Side-chain replacements in a minibinder for a Streptomyces DUF3710 protein

The target was a DUF3710 domain-containing protein from Streptomyces.

Target sequence: MVSLVDLGGLLVPTGPGVKMELMTSRDGSLAAVTVIRGRTAIQLQAFRVLPDTSWATVREQLARSIRRHGGSVEERVGRAGAELQAVVRIQGPPGKDRQTVRVLGSDGPGRLLRGFVTGVGAAPDSEEEWPYDTFQGTVVRTSSAPRRTDTLIVLRPPQQGA

Starting binder: MDGFKRIAIEFKKDENGNPYIKYTIYDYEDAKKDNSESSYFFLVFAKLDLINPDLSAFSSFFFSFR

Folding the sequences together gives this model.
Amino acid sequence: MVSLVDLGGLLVPTGPGVKMELMTSRDGSLAAVTVIRGRTAIQLQAFRVLPDTSWATVREQLARSIRRHGGSVEERVGRAGAELQAVVRIQGPPGKDRQTVRVLGSDGPGRLLRGFVTGVGAAPDSEEEWPYDTFQGTVVRTSSAPRRTDTLIVLRPPQQGA
Amino acid sequence: MDGFKRIAIEFKKDENGNPYIKYTIYDYEDAKKDNSESSYFFLVFAKLDLINPDLSAFSSFFFSFR
């Protein structure tokens, strides 16, 4: 059984065994939601984008940034389309200073959904499907208000009574 | 890696059966001390935020990188 949690800018699938956490940006706004099941997590963010911004352009820029910061990245085609399979450098002791990440993206009218997968489900040979199920089941809710730049779609806490 | 907060969400019911939502806030220093997988995921995602080229001019992600 799957239900959607309404976070304003995102409607996010949840179900038995799933934990959900919000993450602030540095300015305190609710910037992302992380869905956790078992030892795998996916972080979802959505953006209102100008016409020249797409998953393809964002994916290319992110790949360059990962490599610039000492990581590695491979582009591949997965269940949700083009995706990045990467190892990113993080601060940590030897043997724990690298983490595997998979990056998913989906274009829509004037918007972009991005998912970062980490944990055991991010391994290159992982067969876990639930991060893709969650990503593909997430609904981006956005307005048609004028925009001058690409902007993060800020979330709100879920409402009670559901 | 400071400024980021993780907010855990629990959907609960009180003793009368009325639904409510419990929020628990963890900051970055709490995550560094906690060995849970949730805290570990948070640290990974905070790093990705710092290396991620932002999608808007002058976003908080972009301005926080040095």

All structures and binding outcomes here were predicted by computation, and none was measured.

The first mutant, Tyr20Ala/Ser38Pro/Phe45Met, ranked far lower than the starting design and could not be placed reliably on the target. Binder Phe45, in the second helix, had rested against the target's Thr34, Ala41, Gln43, Phe116 and Thr118, while the other two positions only grazed the surface. Losing that ring could have mattered, as could putting proline in a helix.

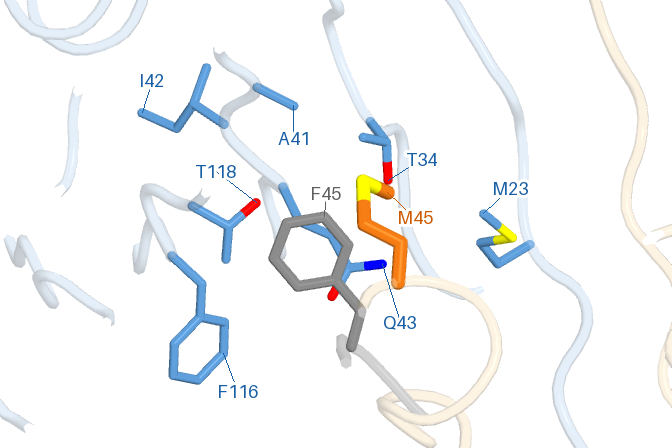
Phe45Met near target Thr34, Gln43 and Phe116, with the old side chain gray, the new one orange and target residues blue. The close-ups each come from a single predicted structure, whose polar contacts are dashed; the text counts only contacts that most of the models share.

Ile9Val/Ala46Leu/Leu55Phe was predicted to stabilize the complex greatly and became the best design so far. In a binder loop, Leu55 had touched target Phe47 and Val58. With the pose shifted, Phe55 reached Leu62, Ile66, Val88, Val101, Val103 and Phe116, a greasy patch suited to an aromatic ring. Binder Val9 kept its backbone hydrogen bond to target Met20, and Leu46 made no lasting contact. The ring was a plausible contributor, but was never tested alone.

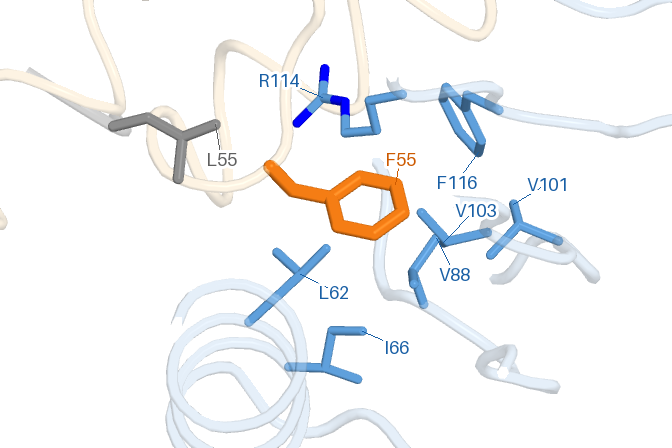
Leu55Phe among target Leu62, Ile66, Val88 and Phe116, with the old binder laid onto the new pose.

Ile21His was expected to hurt badly relative to the new best design. Ile21, on the binder's second strand, had lain against target Pro158, Gln159 and Gln160, and the mutant had no dependable binding mode. A polar ring was probably a poor substitute for branched hydrocarbon beside that proline.

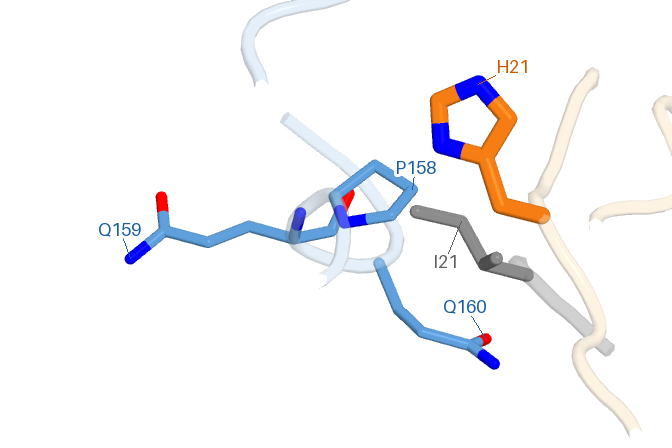
Ile21His beside target Pro158, Gln159 and Gln160.

Lys5Arg/Glu37Ser/Phe41Tyr/Leu50Ala was computed to be strongly unfavorable, leaving the docking uncertain. Binder Phe41 had nestled among target Ile36, Ala41 and Thr118, where an added hydroxyl may have been hard to accommodate. However, the other replacements also altered residues touching target Thr24, Arg39 and Gln91.

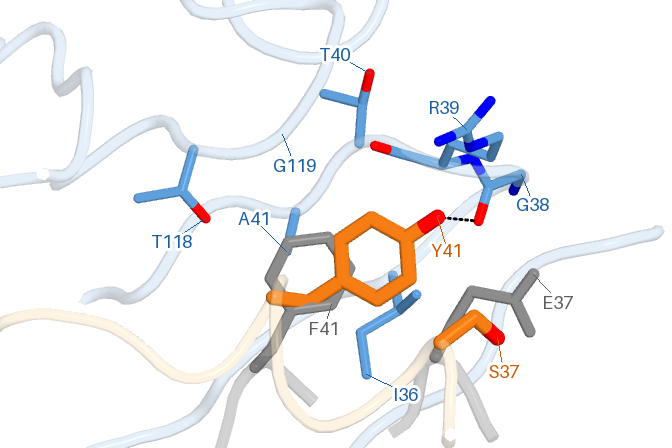
Phe41Tyr and Glu37Ser near target Ile36, Arg39 and Thr118.

Arg6Gln/Glu37Gly/Phe45Leu/Phe61Ile also ranked far lower, with no trustworthy pose. It removed the charge behind binder Arg6's salt bridge to target Glu21 and the ring that met target Phe116, and put flexible glycine in a helix. Any of these could have contributed.

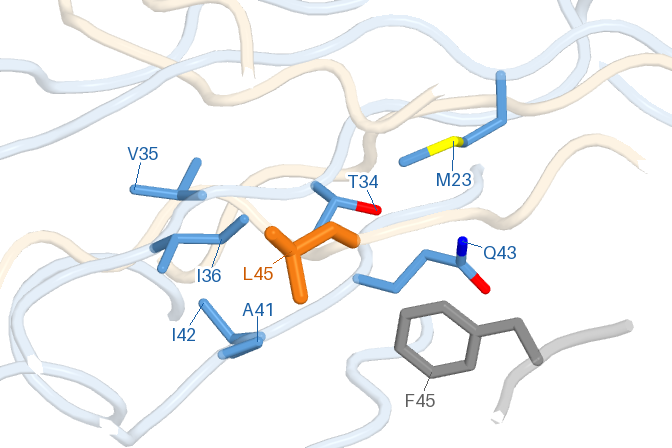
Phe45Leu near target Thr34, Ala41 and Gln43, with the mutant laid onto the earlier pose.

Ala8Tyr/Tyr20Asp/Phe41Trp/Val44Leu was predicted to destabilize the complex severely, and its placement was unresolved. Tryptophan may have crowded binder Phe41's site beside target Ile36. Binder Val44 had touched target Gln99 and the other two positions had made little contact, but their effects could not be separated.

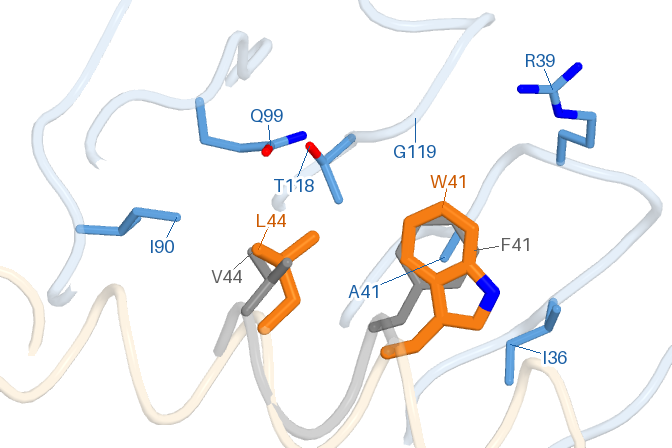
Phe41Trp and Val44Leu near target Ile36, Gln99 and Thr118.

Arg6Gly/Phe41Leu/Leu50Ile/Phe62Gln was expected to hurt considerably and gave no credible arrangement. The binder gave up its salt bridge to target Glu21 and the rings that had covered target Ile36 and Phe47, so several losses probably compounded.

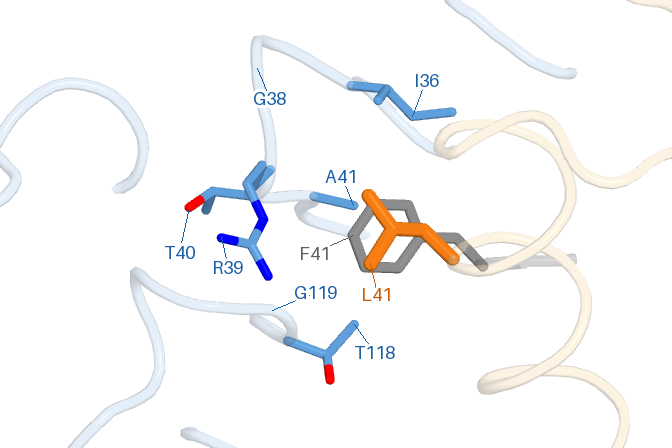
Phe41Leu near target Ile36, Ala41 and Thr118.

Tyr23Leu alone ranked far lower, without a reliable pose. On the binder's second strand, Tyr23 had leaned on target Pro157 and Pro158 and hydrogen-bonded to the latter's backbone. Aromatic rings stack well on proline, and leucine offered neither a ring nor a hydroxyl.

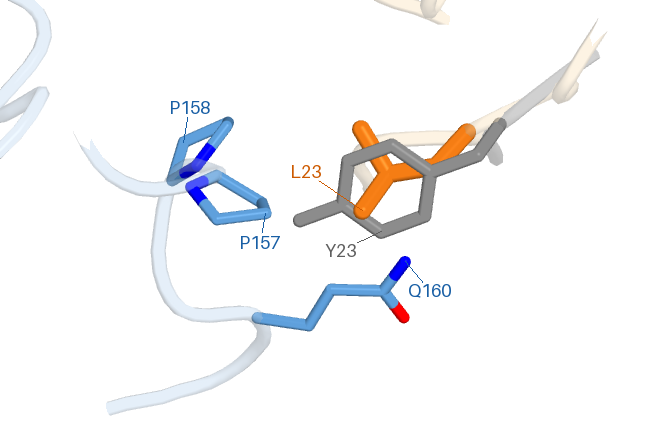
Tyr23Leu beside target Pro157, Pro158 and Gln160.

Tyr23Pro/Glu37Pro/Tyr40His/Phe62Tyr was computed to be highly unfavorable, with the binder's position in doubt. Prolines in a strand and a helix could have disrupted the fold. The mutant also removed the Tyr23 ring and changed binder Tyr40, which had hydrogen-bonded to target Gln99.

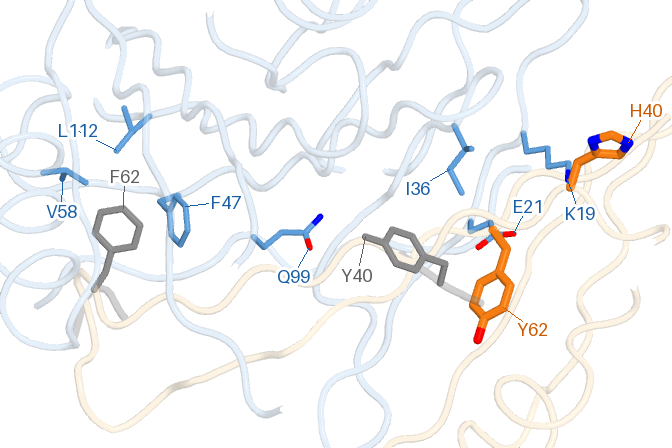
Phe62Tyr and Tyr40His with target Phe47, Val58 and Gln99, the mutant laid onto the earlier pose.

Ile21Leu/Glu37Asp/Leu50Ile was predicted to destabilize the complex sharply and did not dock convincingly. The original residues had touched target Pro158, Arg39 and Gln91, respectively. Each replacement preserved the chemistry, so shape or reach may have mattered, though the contacts gave no clear answer.

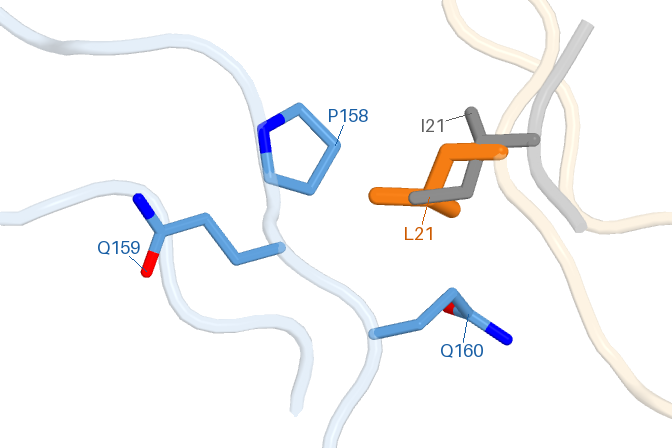
Ile21Leu near target Pro158, Gln159 and Gln160, with the mutant laid onto the earlier pose.

Arg66Leu ranked far lower, and its binding mode was uncertain. This terminal binder residue had made no persistent contact, so the interface did not explain the result.

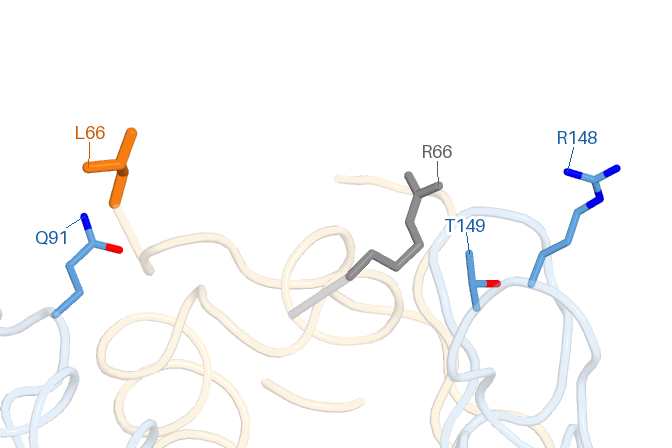
Arg66Leu with target Gln91, Arg148 and Thr149, the mutant laid onto the earlier pose.

Asn52Asp was expected to hurt a great deal and left no dependable pose. Binder Asn52, in the loop after the second helix, had hydrogen-bonded to target Ser65 and touched His69. Aspartate is similar in size, which suggested that the new charge or the lost hydrogen-bond donor was responsible.

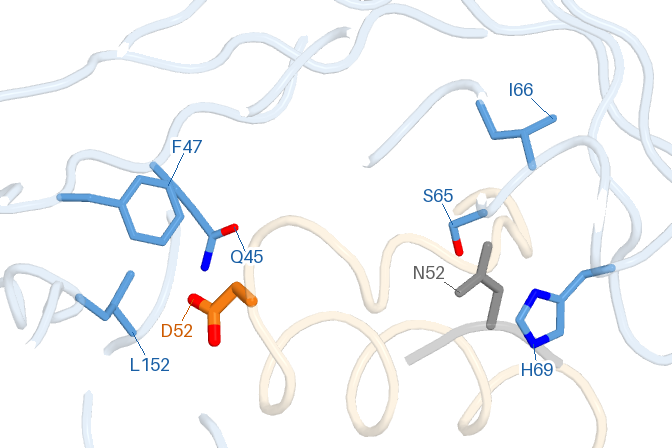
Asn52Asp with target Ser65, Ile66 and His69, the mutant laid onto the earlier pose.

Phe61Trp ranked about level with the best design so far and was not kept. Neither ring held a consistent target contact from this binder loop. The pose shifted, with gains and losses elsewhere that apparently balanced.

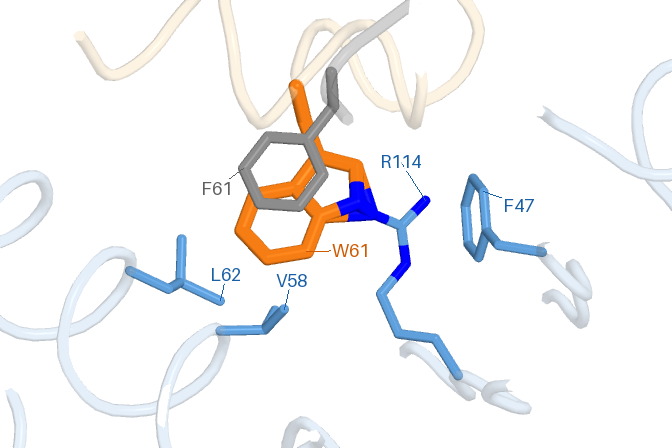
Phe61Trp with target Phe47, Val58, Leu62 and Arg114.

Tyr23Glu was computed to be very unfavorable, with no secure placement. Like leucine and proline, glutamate lacked the aromatic face that had met target Pro157 and Pro158, supporting the inference that the binder needed that ring.

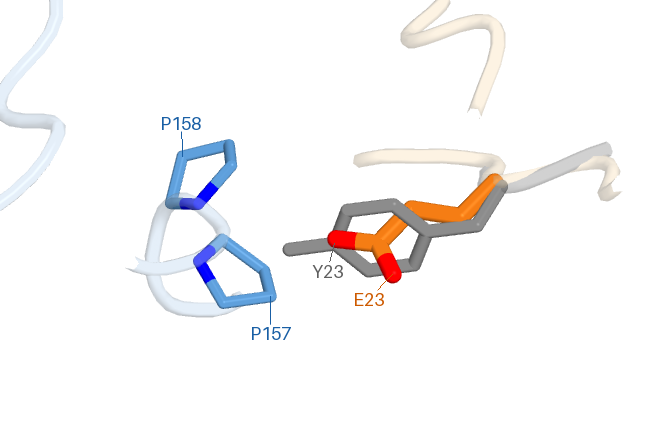
Tyr23Glu beside target Pro157 and Pro158.

Asp49Asn was predicted to stabilize the complex and became the best design so far. Asp49, in the binder's second helix, had lacked a regular partner. In a shifted pose, Asn49 hydrogen-bonded to target Gln43, Gln45 and Arg114. A neutral amide can both donate and accept hydrogen bonds and costs less to bury than a carboxylate, which probably suited this polar patch.

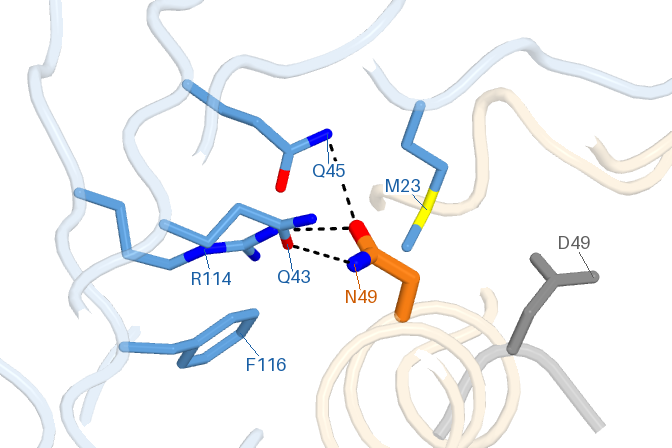
Asp49Asn near target Gln43, Gln45 and Arg114, with the old binder laid onto the new pose.

Phe4His/Ile7Leu/Ile21His ranked far below that design. Binder Phe4 had packed against target Ser25 and Arg26, whereas His4 only skimmed the surface. Leu7 kept the backbone bond to target Leu22 but lost Ile7's contact with Thr24. His21 formed hydrogen bonds to the backbone of target Pro158 and Gln159, but given its earlier result alone, these may not have repaid the loss of isoleucine.

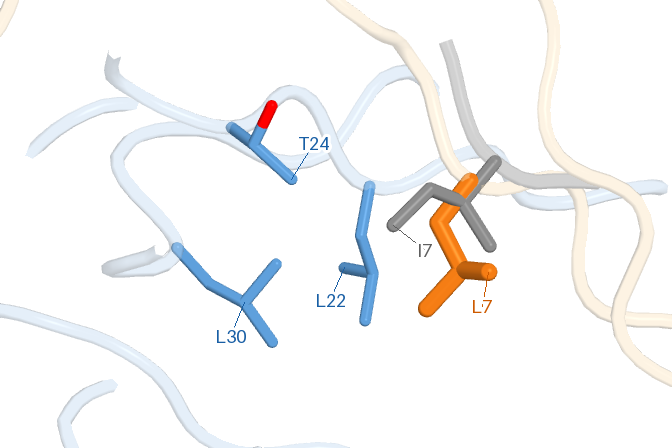
Ile7Leu beside target Leu22, Thr24 and Leu30.

Lys5Val/Phe42Thr/Phe58Met was expected to hurt substantially, and the docking became unreliable. Binder Lys5 had paired with target Thr24 and Phe42 had covered target Met23, while Phe58 had no fixed partner. The shorter side chains at 5 and 42 may have weakened packing along that target strand.

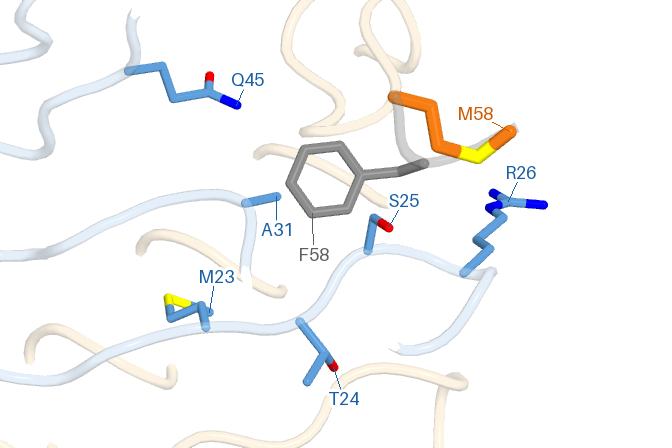
Phe58Met near target Met23, Ser25 and Ala31.

Ile7Val/Glu37His/Phe45Tyr/Phe58Met was computed to be heavily unfavorable and yielded no convincing pose. It removed binder Glu37's salt bridge to target Arg39, trimmed the side chain touching target Leu22 and added a hydroxyl to the ring beside target Phe116. No single cause could be identified.

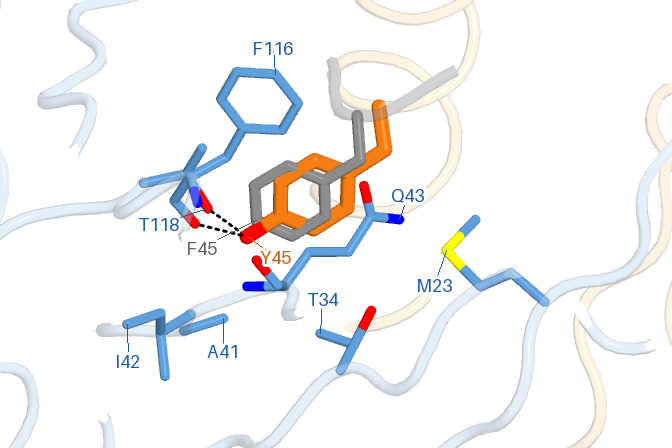
Phe45Tyr near target Thr34, Gln43, Phe116 and Thr118.

Asp2Glu/Val44Leu/Asp54Lys/Phe61Tyr ranked higher, and all four replacements were kept. Binder Val44 had touched target Ile90, Gln99 and Thr118, and the longer Leu44 traded Ile90 for Val88 and Val101. Asp54 had lain against target Gln61, whereas Lys54 formed a salt bridge with Asp150. Tyr61 hydrogen-bonded to target Arg26, which phenylalanine had not engaged, and Glu2, like Asp2, only brushed it. The credit could not be divided, but Val44Leu evidently was tolerated here despite its earlier appearance in a much poorer mutant.

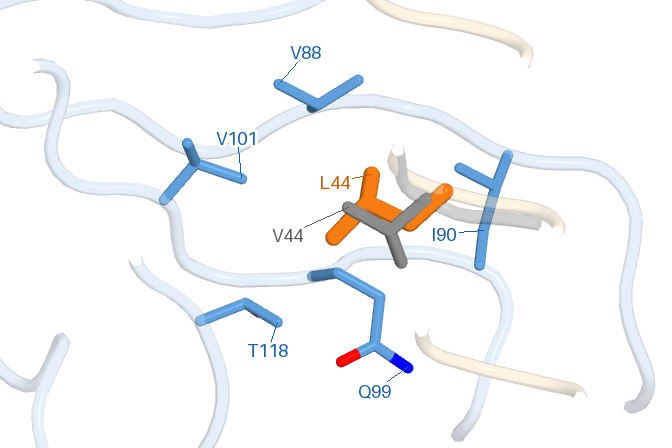
Val44Leu among target Val88, Ile90, Gln99, Val101 and Thr118.

That mutant was the best overall and ranked far higher than the start, with a confidently predicted interface. It carried Asp2Glu/Ile9Val/Val44Leu/Ala46Leu/Asp49Asn/Asp54Lys/Leu55Phe/Phe61Tyr.

Final binder: MEGFKRIAVEFKKDENGNPYIKYTIYDYEDAKKDNSESSYFFLLFLKLNLINPKFSAFSSYFFSFR

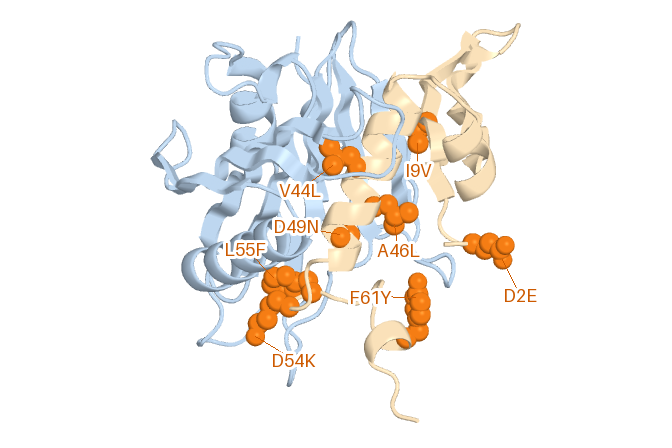
The whole final complex, with the target pale blue, the binder pale orange and side chains that differ from the start as orange spheres.

Overall, the predictions favored a binder strand whose positions 5, 7 and 9 paired through the backbone with target Thr24, Leu22 and Met20. Beside it, a helix laid Phe41, Leu44, Phe45 and Leu48 across target Ile36, Val101, Phe116 and Thr118. Binder Phe55 added hydrophobic packing, although in the final model it had moved to target Phe47, Val49, Val58 and Leu112. Around these residues were charge pairs from binder Arg6, Glu37 and Lys54 to target Glu21, Arg39 and Asp150, plus Tyr61's hydrogen bond to target Arg26.

Single replacements gave the firmest guidance. The predictions favored branched, nonpolar Ile21 and aromatic Tyr23 against target Pro158, neutral amides at binder positions 49 and 52, and, for unclear reasons, keeping Arg66. They argued against histidine at 21, nonaromatic residues at 23 and aspartate at 49 or 52. Changing binder Glu37, Phe41 or Phe45, or putting proline in the helix, always accompanied a large predicted loss, though only in combination with other replacements.